The target is ADP-ribosyl-(dinitrogen reductase) hydrolase from Burkholderiales.

Target sequence: MLVISEKIRQKIGDPSHGSVTDREVRECFLNRCGRVVCDDREEHRTDPATVWFVAETHVGRLLKIVYVEDEENIYLKTAYPATKTIQDIFDLHGN

Starting nanobody, numbered sequentially along its chain: QVQLVESGGGPVEAGGSLRLSCAASGRTLSRYTIAWFRQAPGKEREFLSVLFLFVDMTSIADSVKGRFTMSRDPAKITVYLQMNGLKPEDTAVYYCAAVKDVTYKEGFLEEGYDDWGQGTQVTVSS

This is the structural model for those sequences.
Amino acid sequence: MLVISEKIRQKIGDPSHGSVTDREVRECFLNRCGRVVCDDREEHRTDPATVWFVAETHVGRLLKIVYVEDEENIYLKTAYPATKTIQDIFDLHGN
Amino acid sequence: QVQLVESGGGPVEAGGSLRLSCAASGRTLSRYTIAWFRQAPGKEREFLSVLFLFVDMTSIADSVKGRFTMSRDPAKITVYLQMNGLKPEDTAVYYCAAVKDVTYKEGFLEEGYDDWGQGTQVTVSS
């Protein structure tokens, strides 16, 4: 189950963070290619590990989606518009 | 693999209502997509509705929109198809189907589904 807490919803919806809606995040999960990038750098390492991907909303808005997963759920950590640099990193390092 | 058991079918008069249930069991069901299809005698299997359980989003086929509604029990892994205003042409075997990690477009196609229930018969009399 995809879980988006109220705190996360308010954060991603803030105009300074890219005005990302709950629906846009859900659309990106439906449109994902299945590849992810693990953020296992020591200063950002988490347990469970944080992963991210890039995908489009149904109208073509390109977002970076960051989450953690346990056995039953995926927890959104953040989402924001994907820059060209983020897209290139995803294309190169996504597994 | 997920196991699916449909129930709630049976005879009903035209204009009546039925609620079909699909009980799903298996691991990591929250990542599954569950759909209702039906097959009338001599016809191909027809998409009716889909629940992308992972993101809690639904879609309903235009042919039944306004009459059929898909829902789920948040406490259990059971999905429902509420059918109102039933007509004789709704007579069919109704199937639920499931797949893990499907893309949006594949969720509308019978070929996108790996696991199928045995079906439940709905018979609408005039």

All structures and binding outcomes described here are computational estimates, and none has been measured.

The first round makes the binder edits F54W and V55W in CDR2. F54 rests against target M1, L2, F29 and I74 and shares a backbone hydrogen bond with L2, while V55 touches target R26 and L30. The pair is expected to reduce affinity and is dropped. The model cannot place this variant reliably, perhaps because adjacent indole rings need more room than the surface offers.

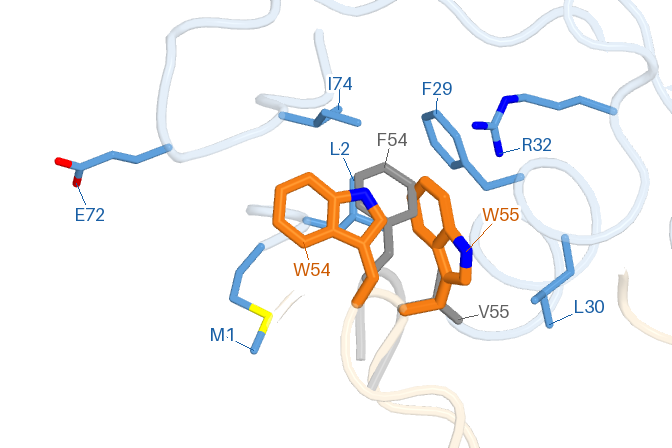
Binder edits F54W and V55W near target M1, L2, F29, L30 and I74, with old side chains gray, new ones orange and target residues blue. Only one of the repeated predictions is pictured each time, with dashes for its possible hydrogen bonds; the text follows the consensus of the predictions, so the two can differ.

Round 2 tries G112R, at a CDR3 glycine with no lasting contact with the target. By the model, the variant is more likely to bind, and it becomes the best design so far. The arginine makes no stable contact either, and binder S30 loses its hydrogen bond to the backbone of target E72, so the contacts do not explain the gain.

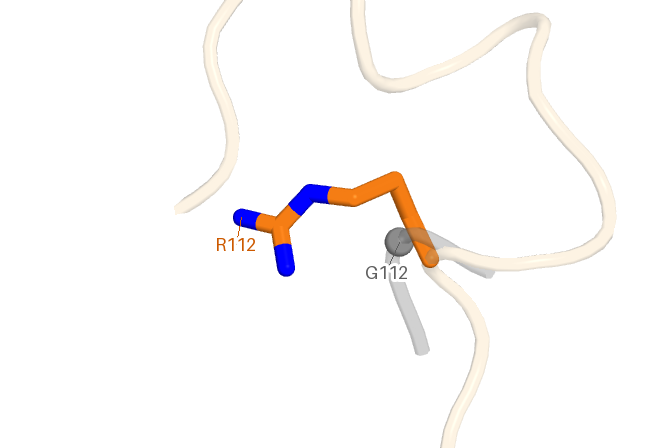
Binder edit G112R, with no target residue near enough to show.

Round 3 combines F54L with Y104P. F54 occupies the hydrophobic patch around target F29, and Y104, in CDR3, lies against target L30 and H58, its backbone hydrogen-bonded to that of L30. The edits are expected to hurt and are not kept. The leucine no longer reaches F29, and the proline retains only the packing on L30. Proline has no amide hydrogen to donate, which may explain the missing backbone bond, though either edit could carry the cost.

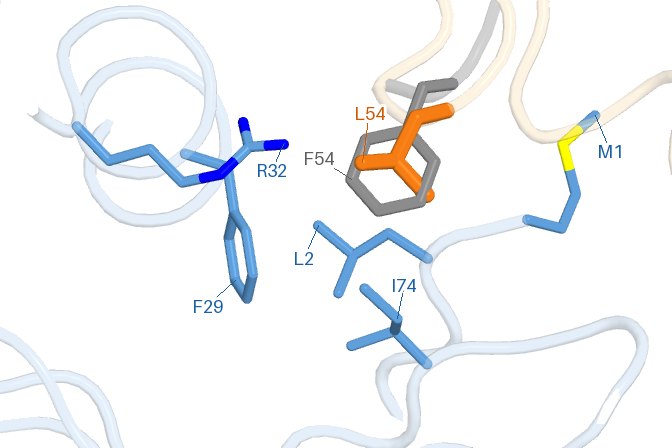
Binder edit F54L among target M1, L2, F29, R32 and I74.

Round 4 makes K100R and K105P, replacing CDR3 lysines that do not steadily engage the target. Predicted affinity is about the same, and the best design so far stands. R100 hydrogen-bonds to the backbone of target E71, and binder T28 and S30 gain contacts, but Y104 leaves target H58. The gains and the loss may offset each other.

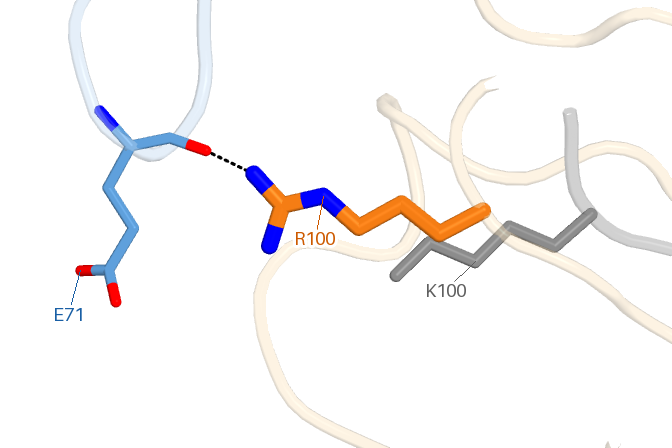
Binder edit K100R beside target E71.

In round 5 the edits are M57Y and Y104H. M57, in CDR2, lies along the target helix at R23, R26, E27 and L30, and Y104 meets target L30 and H58. The model makes this variant less likely to bind, and it is set aside. No dependable bound arrangement emerges. A rigid ring may follow the helix less well than flexible methionine, but the histidine could also be responsible.

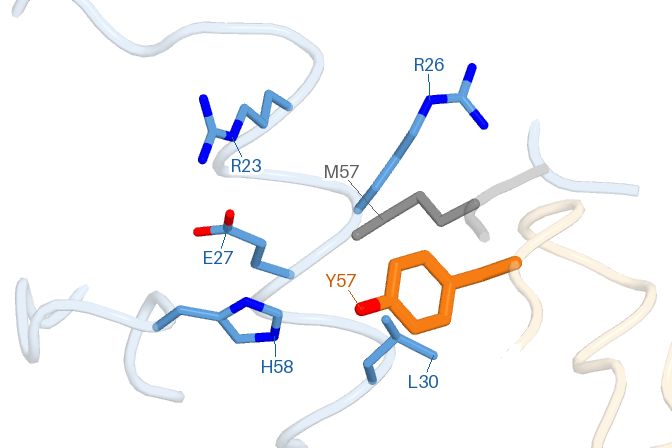
Binder edit M57Y with target R23, R26, E27, L30 and H58.

Round 6 tests R31K and T103N. R31, in CDR1, forms a salt bridge with target E69 while sitting near the like charge of target R32; T103, in CDR3, grazes target L30 and R32. Affinity is expected to change little, so neither edit is adopted. K31 keeps the bridge and hydrogen-bonds to the backbones of target D70 and E71, while N103 stays peripheral and binder F54 and Y104 lose some packing. Either positive side chain seems to suit this acidic stretch.

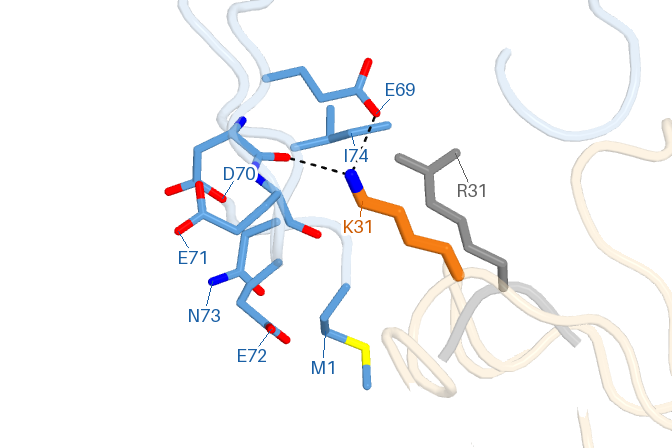
Binder edit R31K with target M1 and E69 through I74.

Round 7 pairs R31N with Y104R, replacing the partner of target E69 and the ring against target L30 and H58. This is expected to reduce affinity, and both edits are discarded. N31 holds no stable contact. R104 still touches both target residues and hydrogen-bonds to H58, but lacks the backbone bond to L30. Losing that bond, the salt bridge or both is the likely cost.

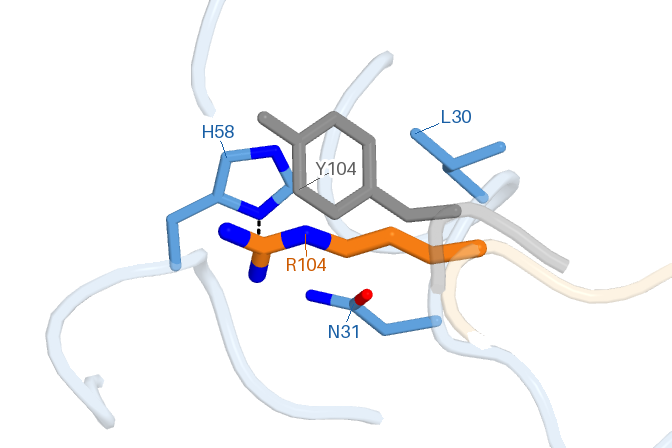
Binder edit Y104R near target L30, N31 and H58.

Round 8 makes F52M in CDR2 and Y104W in CDR3, where both original rings lean on target L30. By the model, the variant is far less likely to bind, and it is dropped. Its placement is too uncertain to read contacts from, but reshaping both neighbors of L30 at once may spoil the fit around that leucine.

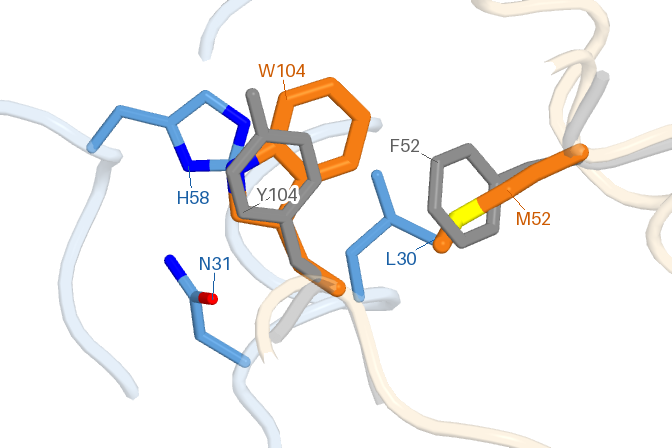
Binder edits F52M and Y104W with target L30, N31 and H58.

Round 9 introduces L53W and V55Y in CDR2. L53 only brushes target M1, whereas V55 sits against target R26 and L30, with a backbone hydrogen bond to R26. The pair is expected to hurt greatly and is not retained. The model finds no convincing complex. Both edits add bulk, so crowding against the helix or within the loop is plausible.

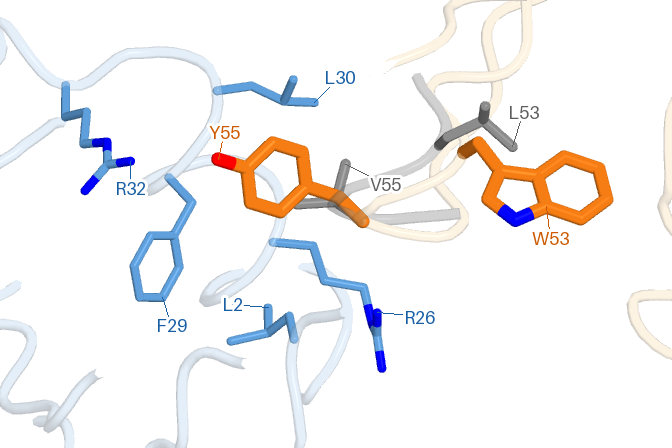
Binder edits L53W and V55Y with target L2, R26, F29, L30 and R32.

Round 10 exchanges neighboring side chains through F52L and L53F, where F52 contacts target L30 and L53 lies at the edge of target M1. A large drop in affinity is predicted, and the exchange is rejected. No reliable pose results. Since the loop's composition is unchanged, the location of the ring appears to matter more than overall hydrophobicity.

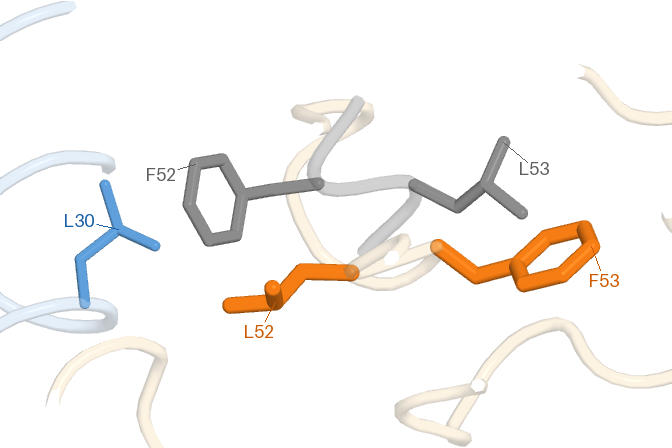
Binder edits F52L and L53F beside target L30.

Round 11 applies R31H and V55W to the arginine that pairs with target E69 and the valine on target R26 and L30. The model rates the variant far less likely to bind, and it goes no further. Its contacts cannot be assigned with confidence. Histidine, mostly neutral, is probably a poor partner for glutamate, and tryptophan may crowd the helix.

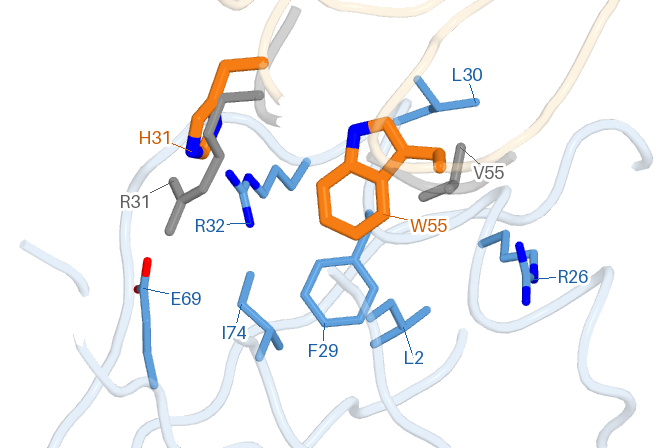
Binder edits R31H and V55W with target L2, R26, F29, L30, R32, E69 and I74.

Round 12 makes Y104I alone, removing the ring that touches target L30 and H58. The edit is expected to hurt, so the best design so far still carries only G112R. I104 keeps both the packing and the backbone bond with L30 but misses H58, and binder F54 slips off target M1 and L2. Similar losses were tolerated in round 6, and binder R27 and T28 gain contacts with target E71, so the cause is unclear.

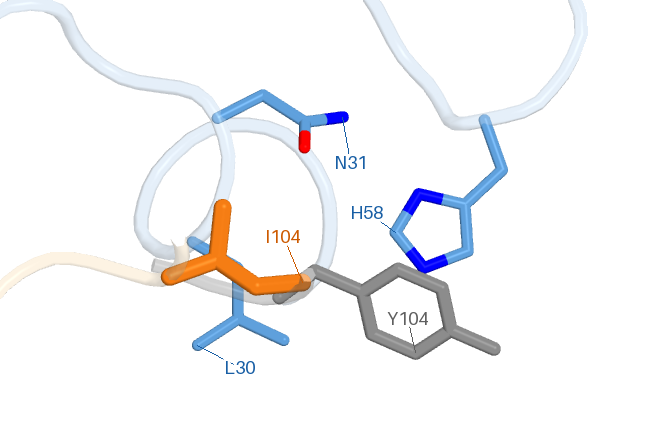
Binder edit Y104I near target L30, N31 and H58.

Round 13 combines Y104I, at the same contact with target L30 and H58, with T33S, at a CDR1 position that has no persistent target contact. Together they are expected to enhance affinity, and both are carried forward. I104 behaves as before, S33 stays off the target, and binder T28 settles against target E71 and E72. Only T33S separates this variant from the previous one, so serine appears to help indirectly, perhaps by changing how the loops sit.

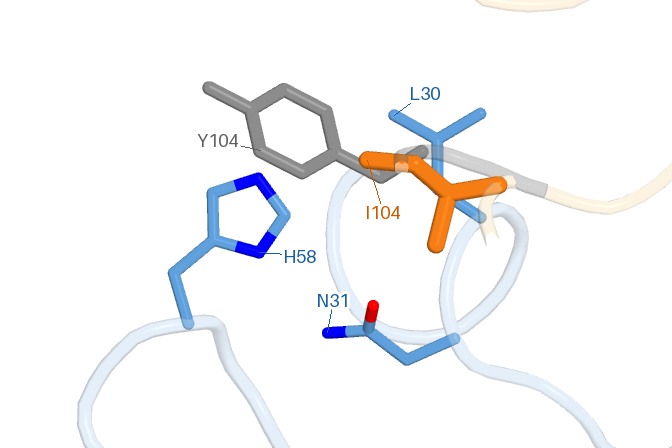
Binder edit Y104I, shown with target L30, N31 and H58.

Round 14 tries S30F and M57I. S30, in CDR1, hydrogen-bonds to the backbones of target M1 and E72, and M57 covers target R26 and L30. The edits are expected to reduce affinity sharply and are dropped. The model gives no trustworthy placement. Phenylalanine puts a large ring where a small hydroxyl fitted, and isoleucine branches close to the backbone; either could disturb the fit.

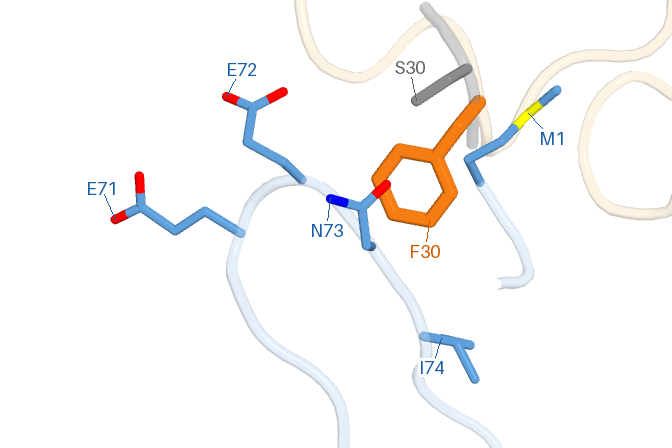
Binder edit S30F with target M1 and E71 through I74.

Round 15 tests R31K by itself. Here R31 bridges to target E69, bonds to the backbone of D70 and lies against E72 and I74. By the model, binding is about equally likely, and arginine stays. Lysine preserves the bridge and bonds to the backbones of target D70 and E71, supporting the idea that a positive charge on a flexible chain is what counts.

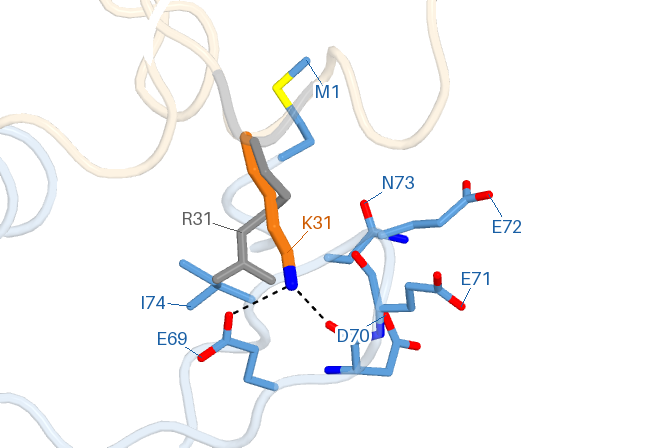
Binder edit R31K alongside target M1 and E69 through I74.

Round 16 makes K100R and G107A, at CDR3 positions without settled target contacts. The pair is expected to help and joins the best design so far. R100 only skims target E71, and A107 makes no lasting contact. Attraction to the acidic loop or a less flexible CDR3 might contribute, but neither edit can be credited alone.

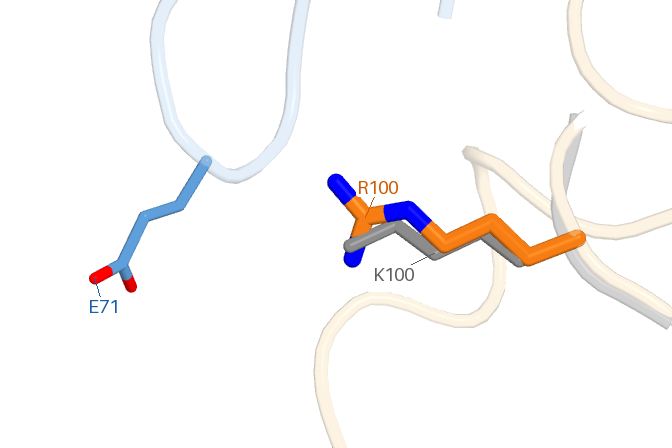
Binder edit K100R near target E71.

Round 17 brings K105P and L109R, again at CDR3 residues with no regular hold on the target. They are expected to enhance affinity, and both are kept. Neither new residue engages the target, although binder F54 now reaches target L30. Proline may stiffen the loop and arginine may suit an exposed site, so the benefit is probably indirect.

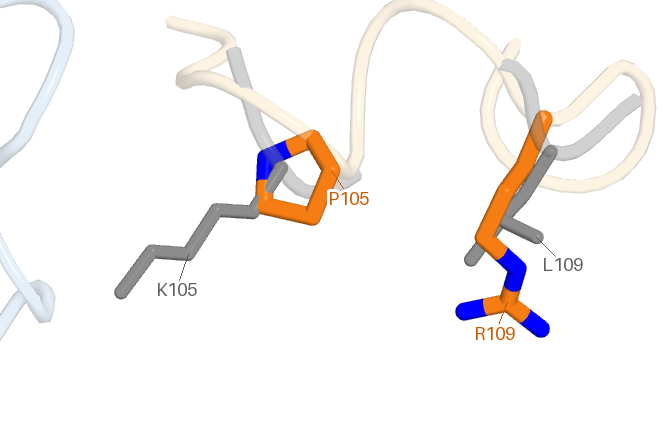
Binder edits K105P and L109R, with no target residue near enough to show.

Round 18 combines R31W and M57I. R31 bridges to target E69 and bonds to the backbones of D70 and E71, while M57 spans target R26, E27 and L30. The model finds the variant far less likely to bind, and it is discarded. W31 lies against target F29, R32, Y67 and I74 and hydrogen-bonds to E69, and I57 stays on the helix. However, the salt bridge to E69 is gone, as is that from binder R27 to target E71. New packing and a bridge from binder D101 to target R32 apparently cannot compensate, though M57I may share the blame.

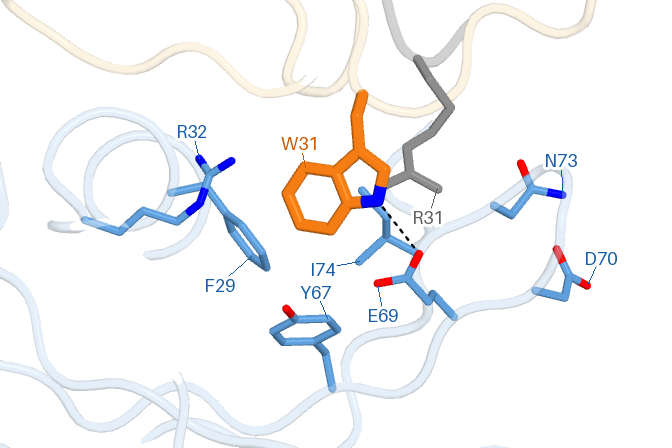
Binder edit R31W among target F29, R32, Y67, E69, D70, N73 and I74.

The best design overall is that of round 17, carrying T33S, K100R, Y104I, K105P, G107A, L109R and G112R. Its interface is confidently predicted, and by the model it is far more likely to bind than the starting nanobody.

Final sequence: QVQLVESGGGPVEAGGSLRLSCAASGRTLSRYSIAWFRQAPGKEREFLSVLFLFVDMTSIADSVKGRFTMSRDPAKITVYLQMNGLKPEDTAVYYCAAVRDVTIPEAFREERYDDWGQGTQVTVSS

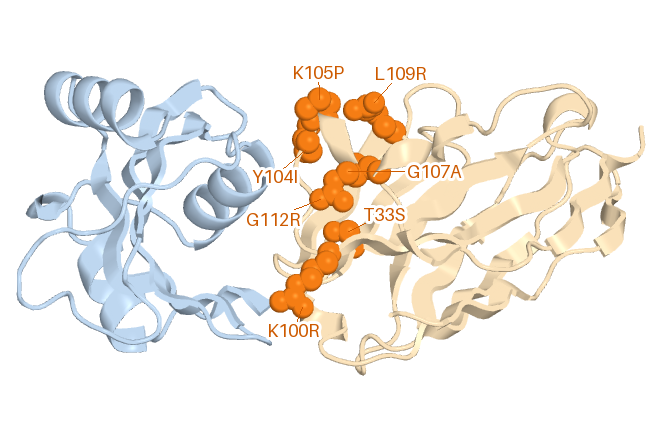
The whole final complex, with the target pale blue, the binder pale orange and side chains that differ from the start as orange spheres.

The predictions favor a binder that surrounds target L30 with hydrophobic side chains. Binder F52, F54, V55, M57 and I104 do this with help from T103, and V55 and M57 extend along the helix to target R26. Backbone hydrogen bonds from F54 to target L2 and from I104 to target L30 accompany the packing. Position 104 accepts tyrosine, or isoleucine when paired with S33.

At the target's acidic stretch, E69 through E72, the predictions favor positive and small polar binder residues: arginine or lysine at 31, arginine at 27 and 100, threonine at 28 and serine at 30. Every predicted gain includes an edit at a position without direct contact, so the residues that support the loops deserve attention.

The changes to avoid are loss of the charge at binder position 31, large aromatics at 30, 53 or 55, replacement of F52, F54 or M57, and proline, histidine, arginine or tryptophan at 104. Each was tried alongside another edit, so these cautions are firmer for the combinations than for any single residue.